A nanobody against reactive intermediate/imine deaminase

The nanobody covers a patch of helices and neighbouring loops on reactive intermediate/imine deaminase, where exposed hydrophobic side chains lie among charged and polar ones. Every structure and binding outcome here is a prediction, with no experimental measurement behind it.

Target sequence: MKKVVHTKNAPNPVGPYNQAIISGNFVFTAGQIALHPESGELEDNDIKKQTERVIKNIEAVLLAAGSDLAQVIKTTVFLKNMSDFSSMNEVYGKYFTIDPPARSAVEVSRLPKDVLVEIECIAVLKK

Starting nanobody: DVQLVESGGGLVQAGGSLRLSCAASGFTFSKYTMYWGRQAPGKGREWVSGIGQIGSVKAYASSVKGRFTISRDNAKNTLYLQMNNLKPEDTALYYCARSSPRRGTRNTDEYDHWGQGTQVTVSS

Predicted complex (target, then binder):
Amino acid sequence: MKKVVHTKNAPNPVGPYNQAIISGNFVFTAGQIALHPESGELEDNDIKKQTERVIKNIEAVLLAAGSDLAQVIKTTVFLKNMSDFSSMNEVYGKYFTIDPPARSAVEVSRLPKDVLVEIECIAVLKK
Amino acid sequence: DVQLVESGGGLVQAGGSLRLSCAASGFTFSKYTMYWGRQAPGKGREWVSGIGQIGSVKAYASSVKGRFTISRDNAKNTLYLQMNNLKPEDTALYYCARSSPRRGTRNTDEYDHWGQGTQVTVSS
């Protein structure tokens, strides 16, 4: 059974997708980019600021789903430039601290709105 | 060694306000998502509110949204719940909880730790 997740504390979808879908004991998030939830404005073109904004958006979606960052089991990190990996990882490690999830990180040709980073995740429900 | 100690409960008239505090020790507070829950007499535990590690991301149960505000002060290792426009149905033991990853072989609850709670009683 598929359940839709929506919250004002994360950016509104700008296309035919939901912020996350719950199926069984799992939450599947859309990829998040560094948009601010209410204003919709893009975060500064700085990898550390964008990574933090992305993770805050993921956190908001997970909380709305009945999960949180500690329940994340897999992340996929899309980078515009692999040279940003260390800076992204510095911020990422501040949020994924306890039993961090499995992770893939890849460089891509281009990201929506020409952002530097996009992250999606799979988490388990708390209850 | 991990301790969560709630305070600020009491008896209040309907429409009134209370501010709950949860003092945390024995762990790095800023690394954890924190929650408020409550348990009314004869009922199971109810999730009330959650707050992300930095304190900018917050979520609320529909029954309290607009009336309750969660916050945290990571410098003071303290979690707060501001409760306004209280109703008799808010009467419960309120407790704070620390989130942690589920560990499949443990006999413990989904939450890693929670406090003993503070009683809130709202009279009509």
């Amino acid at each position: 059974m598929k359940k839709v997740v929506h919250t004002k504390n994360a950016p509104n979808p700008v296309g035919p997708y939901n912020q996350a879908i719950i199926s069984g004991n799992f939450v599947f998030t859309a990829g998040q980019i560094a948009l601010h939830p209410e204003s919709g404005e893009l975060e500064d073109n700085d990898i550390k600021k964008q990574t933090e904004r992305v993770i805050k958006n993921i956190e908001a979606v997970l909380l709305a789903a009945g999960s949180d960052l500690a329940q994340v089991i897999k992340t996929t990190v899309f980078l515009k430039n692999m040279s940003d990996f260390s800076s992204m990882n510095e911020v990422y490690g501040k949020y994924f601290t306890i039993d961090p999830p499995a992770r893939s990180a890849v460089e891509v040709s281009r990201l929506p709105k020409d952002v530097l980073v996009e992250i999606e995740c799979i988490a388990v429900l708390k209850k | 060694d991990v301790q969560l100690v709630e305070s600020g409960g009491g008896l209040v008239q309907a429409g009134g306000s209370l501010r709950l505090s949860c003092a945390a020790s024995g762990f790095t507070f800023s690394k954890y998502t924190m929650y408020w829950g409550r348990q009314a007499p004869g009922k199971g535990r109810e999730w009330v509110s959650g707050i992300g590690q930095i304190g900018s991301v917050k979520a609320y149960a529909s029954s309290v949204k607009g009336r309750f505000t969660i916050s945290r002060d990571n410098a003071k290792n303290t979690l707060y719940l501001q409760m306004n426009n209280l109703k008799p149905e808010d009467t419960a033991l309120y407790y704070c909880a620390r989130s942690s990853p589920r560990r499949g072989t443990r006999n413990t609850d989904e939450y890693d730790h929670w406090g003993q709670g503070t009683q809130v009683t709202v009279s009509s």

Numbering runs sequentially along each chain, without an antibody scheme. At the start, K31, Y32 and T33 of CDR1 rest against target T97, I98 and D68 respectively, and Y35 hydrogen-bonds to that aspartate. In CDR2, V57 and A59 cover target L63, while CDR3 reaches target Q71, D99 and K126. Each step modifies the best design so far, the incumbent.

1. Following P101Y and E110P in CDR3, the complex is predicted to be more stable. Y101 keeps the proline's contacts with target A70 and I98 but leaves D99, and P110 meets target K126 where the glutamate had no steady partner. That lysine trades its hydrogen bond with binder S99 for one with Y35, and binder R103 loses its salt bridge to target D99. Better packing may outweigh that loss, though neither substitution can be credited alone. Both are carried forward.

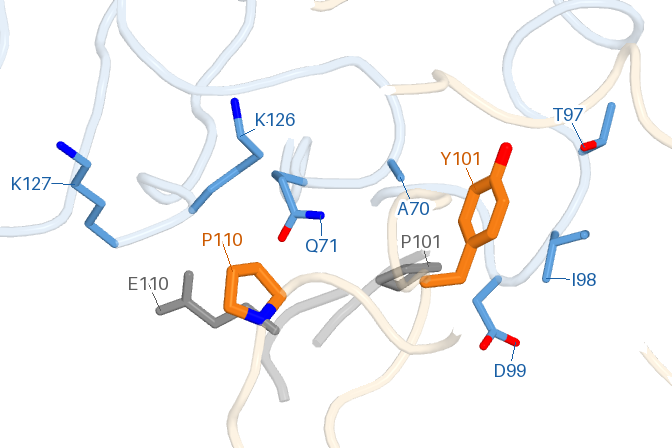
P101Y and E110P near target A70, I98, D99 and K126, with old side chains gray, new ones orange and target residues blue. Each close-up shows one of several predicted models, with close polar atoms joined by dashes; the text goes by what most predictions agree on, which may be fewer bonds.

2. The pair I54W in CDR2 and R102H in CDR3 seems not to matter for predicted binding. Tryptophan lies against target Y95 as isoleucine did, while histidine gives up the incumbent's salt bridge from R102 to target D99. New hydrogen bonds, from binder Q53 to the target Y95 backbone and binder R103 to target Q71, may compensate. The incumbent stays.

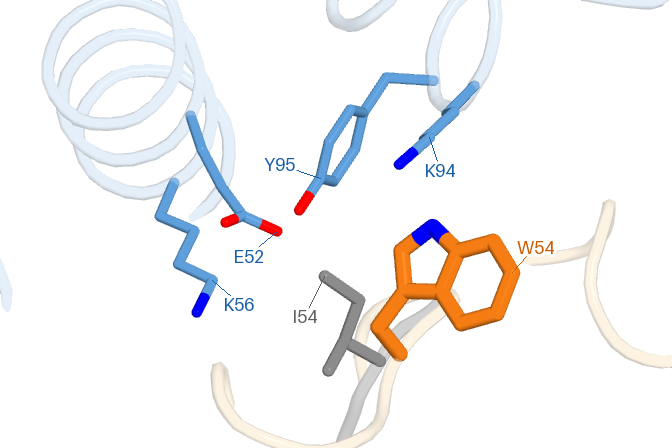
I54W beside target E52, K56, K94 and Y95.

3. When K31L and Y32I are introduced into CDR1, the modelled complex is much weaker. The original residues lie along the target loop at T97 and I98, and the variant cannot be placed reliably. Branched aliphatic side chains may fit this loop poorly, but the two effects are not separated here. Neither is kept.

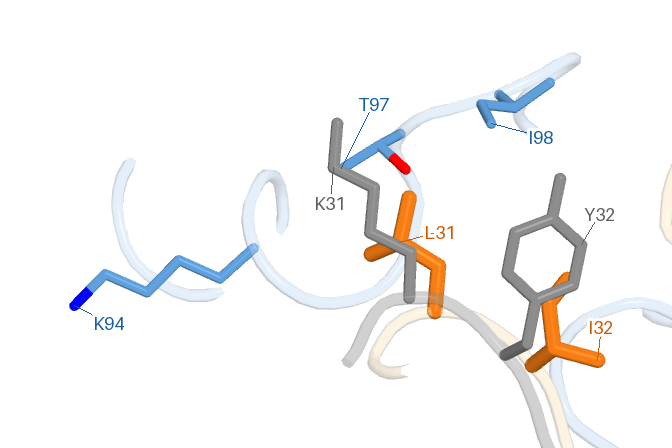
K31L and Y32I with target K94, T97 and I98.

4. Judged against the incumbent, the variant with S100I and R103G in CDR3 has a far looser predicted hold. Position 100 still bonds to target Q71 through its backbone, but glycine loses the arginine's hydrogen bonds to the backbone of target L125 and K126. Binder R102 picks up target Q71 and V124, apparently without making up the difference. Lost anchoring, a floppier loop or the added bulk at 100 could be responsible, and the pair is dropped.

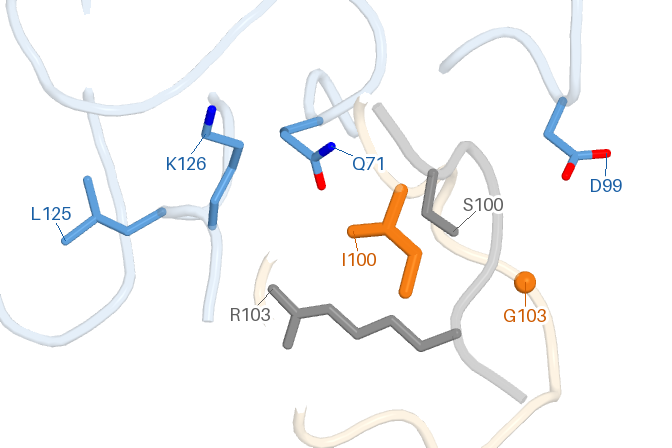
S100I and R103G with target Q71, D99, L125 and K126.

5. Following T33Y in CDR1, the computed complex is much less stable. Threonine sits against target D68, which also takes hydrogen bonds from binder Y35 and S99. No dependable binding arrangement emerges with tyrosine, probably because the ring is too large for this crowded spot. T33 stays.

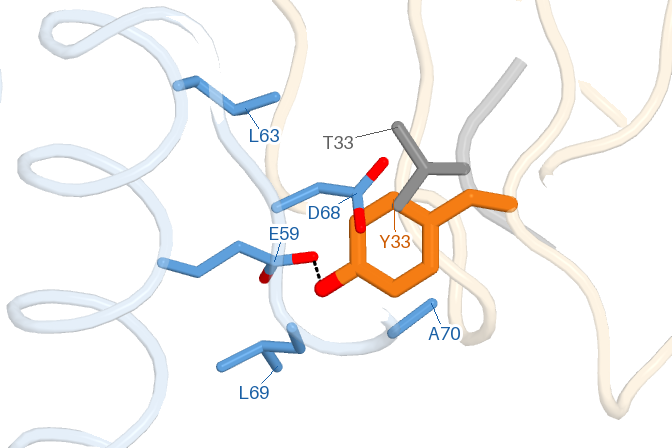
T33Y with target E59, L63, D68, L69 and A70.

6. V57Y in CDR2 seems to hurt predicted binding badly. Valine lies on a target helix across E59, A60 and L63, a surface suited to a short hydrophobic side chain. The variant has no trustworthy placement to inspect, but tyrosine plausibly holds CDR2 off the helix. The valine is retained.

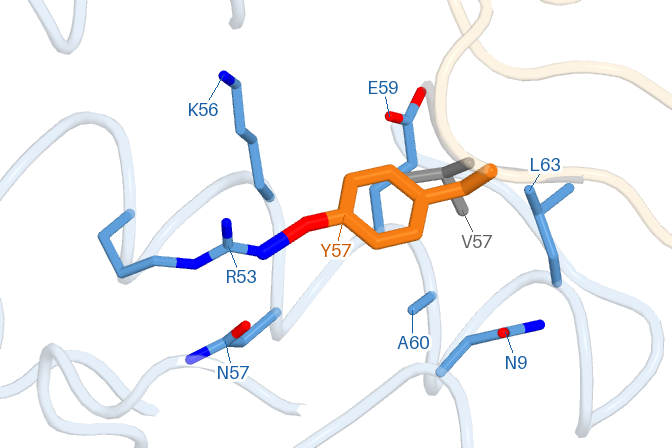
V57Y with target N9, K56, E59, A60 and L63.

7. When I54D is introduced into CDR2, the predicted complex is tighter. Position 54 exchanges its packing against target Y95 for a salt bridge with target K56. The charge pairing appears to outweigh both the nearby negative charge of target E52 and the loss of binder Y35's hydrogen bond to target K126. This variant becomes the incumbent.

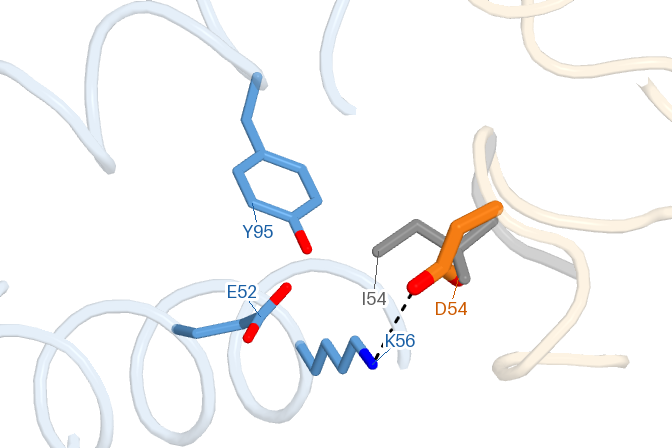
I54D with target E52, K56 and Y95.

8. Against the new incumbent, the Y32M variant's modelled hold is far looser. The CDR1 tyrosine rests on target I98, whereas methionine finds no lasting contact. A flexible chain seems a poor replacement for a broad, rigid ring, even though it is hydrophobic. Y32 stays.

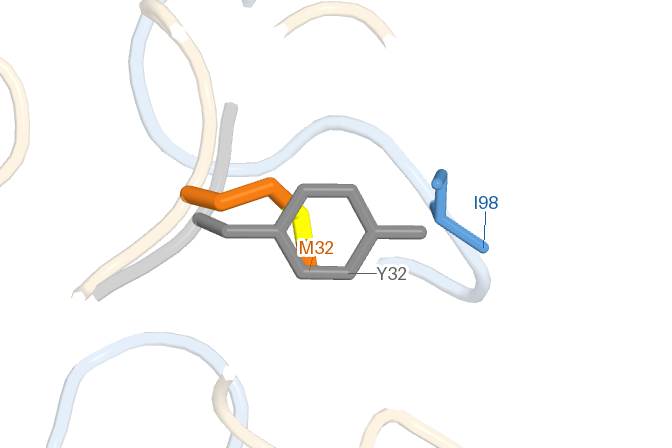
Y32M with target I98.

9. Following R103L and P110Q in CDR3, the complex is expected to be much less stable. In the incumbent, R103 lies against target Q71 and hydrogen-bonds to it, while P110 touches target K126. Leucine's side chain cannot make that bond, but with two changes and no reliable structure the cause remains uncertain. Both are discarded.

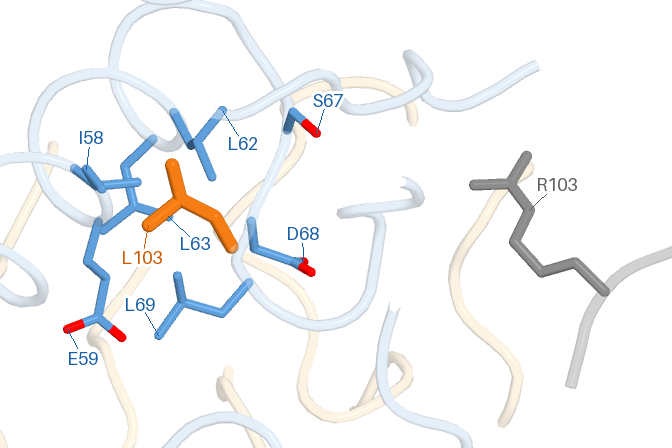
R103L, with the variant laid onto the earlier design's pose, near target E59, L62, L63 and D68.

10. Y32I, made alone in CDR1, seems to hurt predicted binding. Isoleucine only grazes target I98, where tyrosine packed, and binder Y101 loses its contact with target A70. As with methionine, an aliphatic side chain apparently cannot stand in for the ring, which may also help seat CDR3. The incumbent is unchanged.

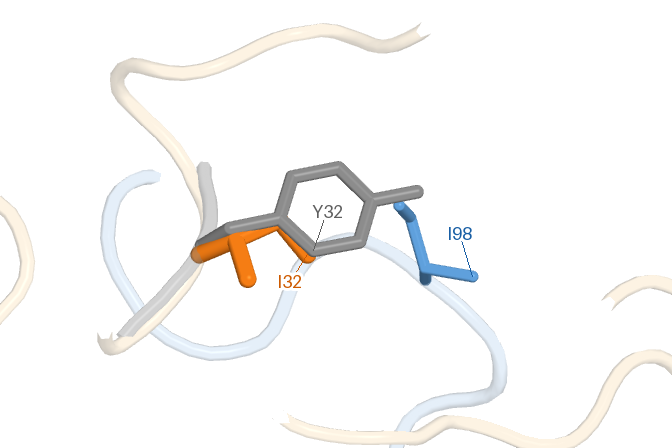
Y32I with target I98.

11. When T33W in CDR1 and Y111D in CDR3 are introduced, the computed complex is much weaker. T33 had rested on target D68 and Y111 on target K126, and the variant finds no convincing orientation. Tryptophan may crowd position 33 as tyrosine seemed to, though losing the ring at 111 could also contribute. Neither goes forward.

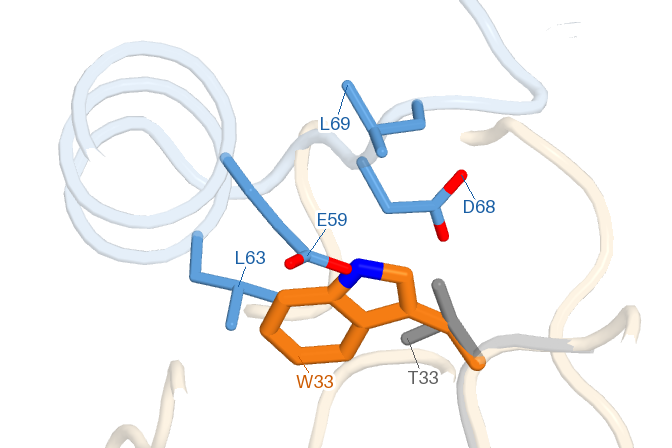
T33W, with the variant laid onto the earlier design's pose, near target E59, L63, D68 and L69.

12. Compared with the incumbent, the variant with S99N and Y101N has a far looser predicted grip. In CDR3, S99 had hydrogen-bonded to target D68 and Q71, and Y101 had covered target A70 and I98. The new model is too uncertain to read contacts from. Asparagine may be too long for the first site, too polar for the second, or both, and the pair is set aside.

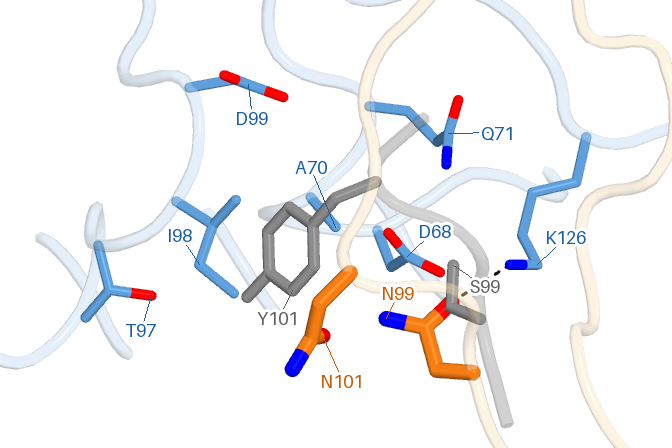
S99N and Y101N with target D68, A70, Q71 and I98.

13. Following K31Q in CDR1 and P110F in CDR3, the modelled complex is more stable. Glutamine keeps the lysine's contact with target T97 but not with I98. Phenylalanine retains target K126 and extends over S67 and Q71. That broader footprint is a plausible source of the gain, although it is not tested apart from K31Q. Both join the incumbent.

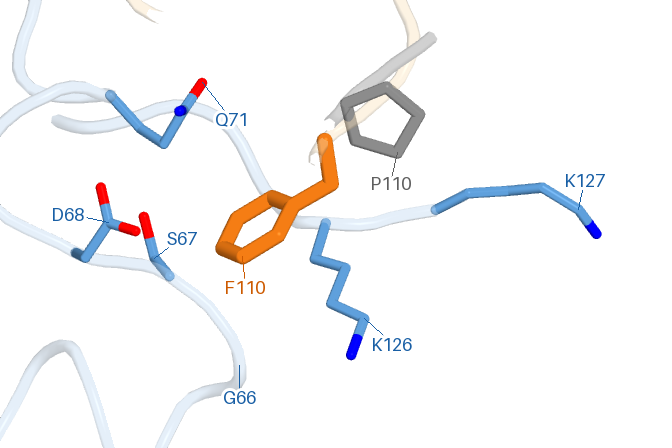
P110F with target G66, S67, Q71 and K126.

14. Restoring two starting residues, through D54I in CDR2 and Y101P in CDR3, seems to hurt predicted binding. Isoleucine touches target K56 and Y95 but cannot form the salt bridge. Proline keeps target A70 and I98 and adds D99, which again pairs with binder R103. Meanwhile binder Q53 loses its bond to the target Y95 backbone, and binder Y111 leaves target K126. The result agrees with step 7 but does not isolate the proline's effect. D54 and Y101 stay.

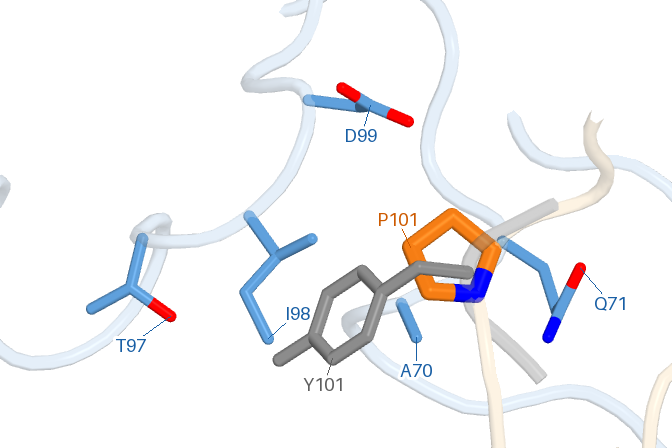
Y101P with target A70, Q71, I98 and D99.

15. When G52D is introduced into CDR2, the predicted complex is much weaker. Glycine just brushes target E59 and L63, and the aspartate variant settles into no credible position. There may be little room for a side chain here, particularly an acidic one facing a glutamate. The glycine is kept.

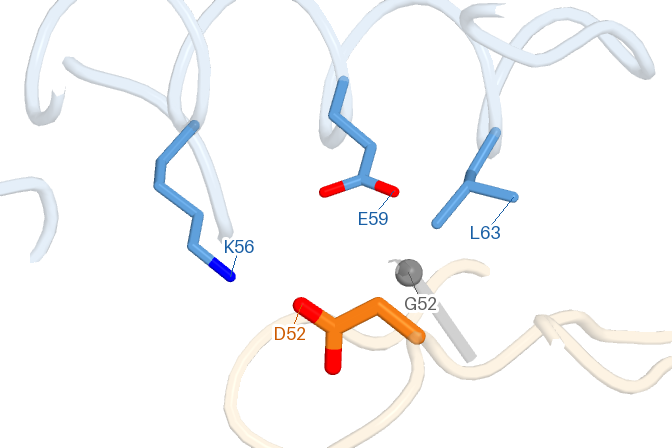
G52D with target K56, E59 and L63.

The best design is the incumbent from step 13, carrying K31Q, I54D, P101Y and E110F relative to the start. It is predicted to bind far better than the starting nanobody, with moderate confidence in the modelled interface.

Final nanobody: DVQLVESGGGLVQAGGSLRLSCAASGFTFSQYTMYWGRQAPGKGREWVSGIGQDGSVKAYASSVKGRFTISRDNAKNTLYLQMNNLKPEDTALYYCARSSYRRGTRNTDFYDHWGQGTQVTVSS

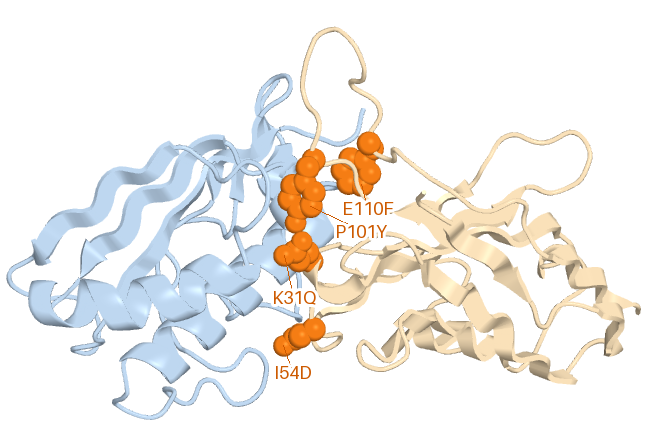
The whole final complex, with the target pale blue, the binder pale orange and side chains that differ from the start as orange spheres.

Against this target, the predictions favor small binder residues over the surface around E59, L63 and D68: glycine at 52, threonine at 33 and valine at 57. Binder Y35 and S99 supply hydrogen bonds to target D68, and S99 and the backbone of S100 engage target Q71. Around these, the models prefer tyrosine at binder position 32 against target I98 and aspartate at 54 opposite target K56. With support only from paired substitutions, they also favor aromatic rings at binder 101, over target A70 and I98, and at 110, over target S67, Q71 and K126, along with keeping binder R103 and Y111. They argue against large rings at 33 or 57, an acid at 52 and aliphatic replacements at 32.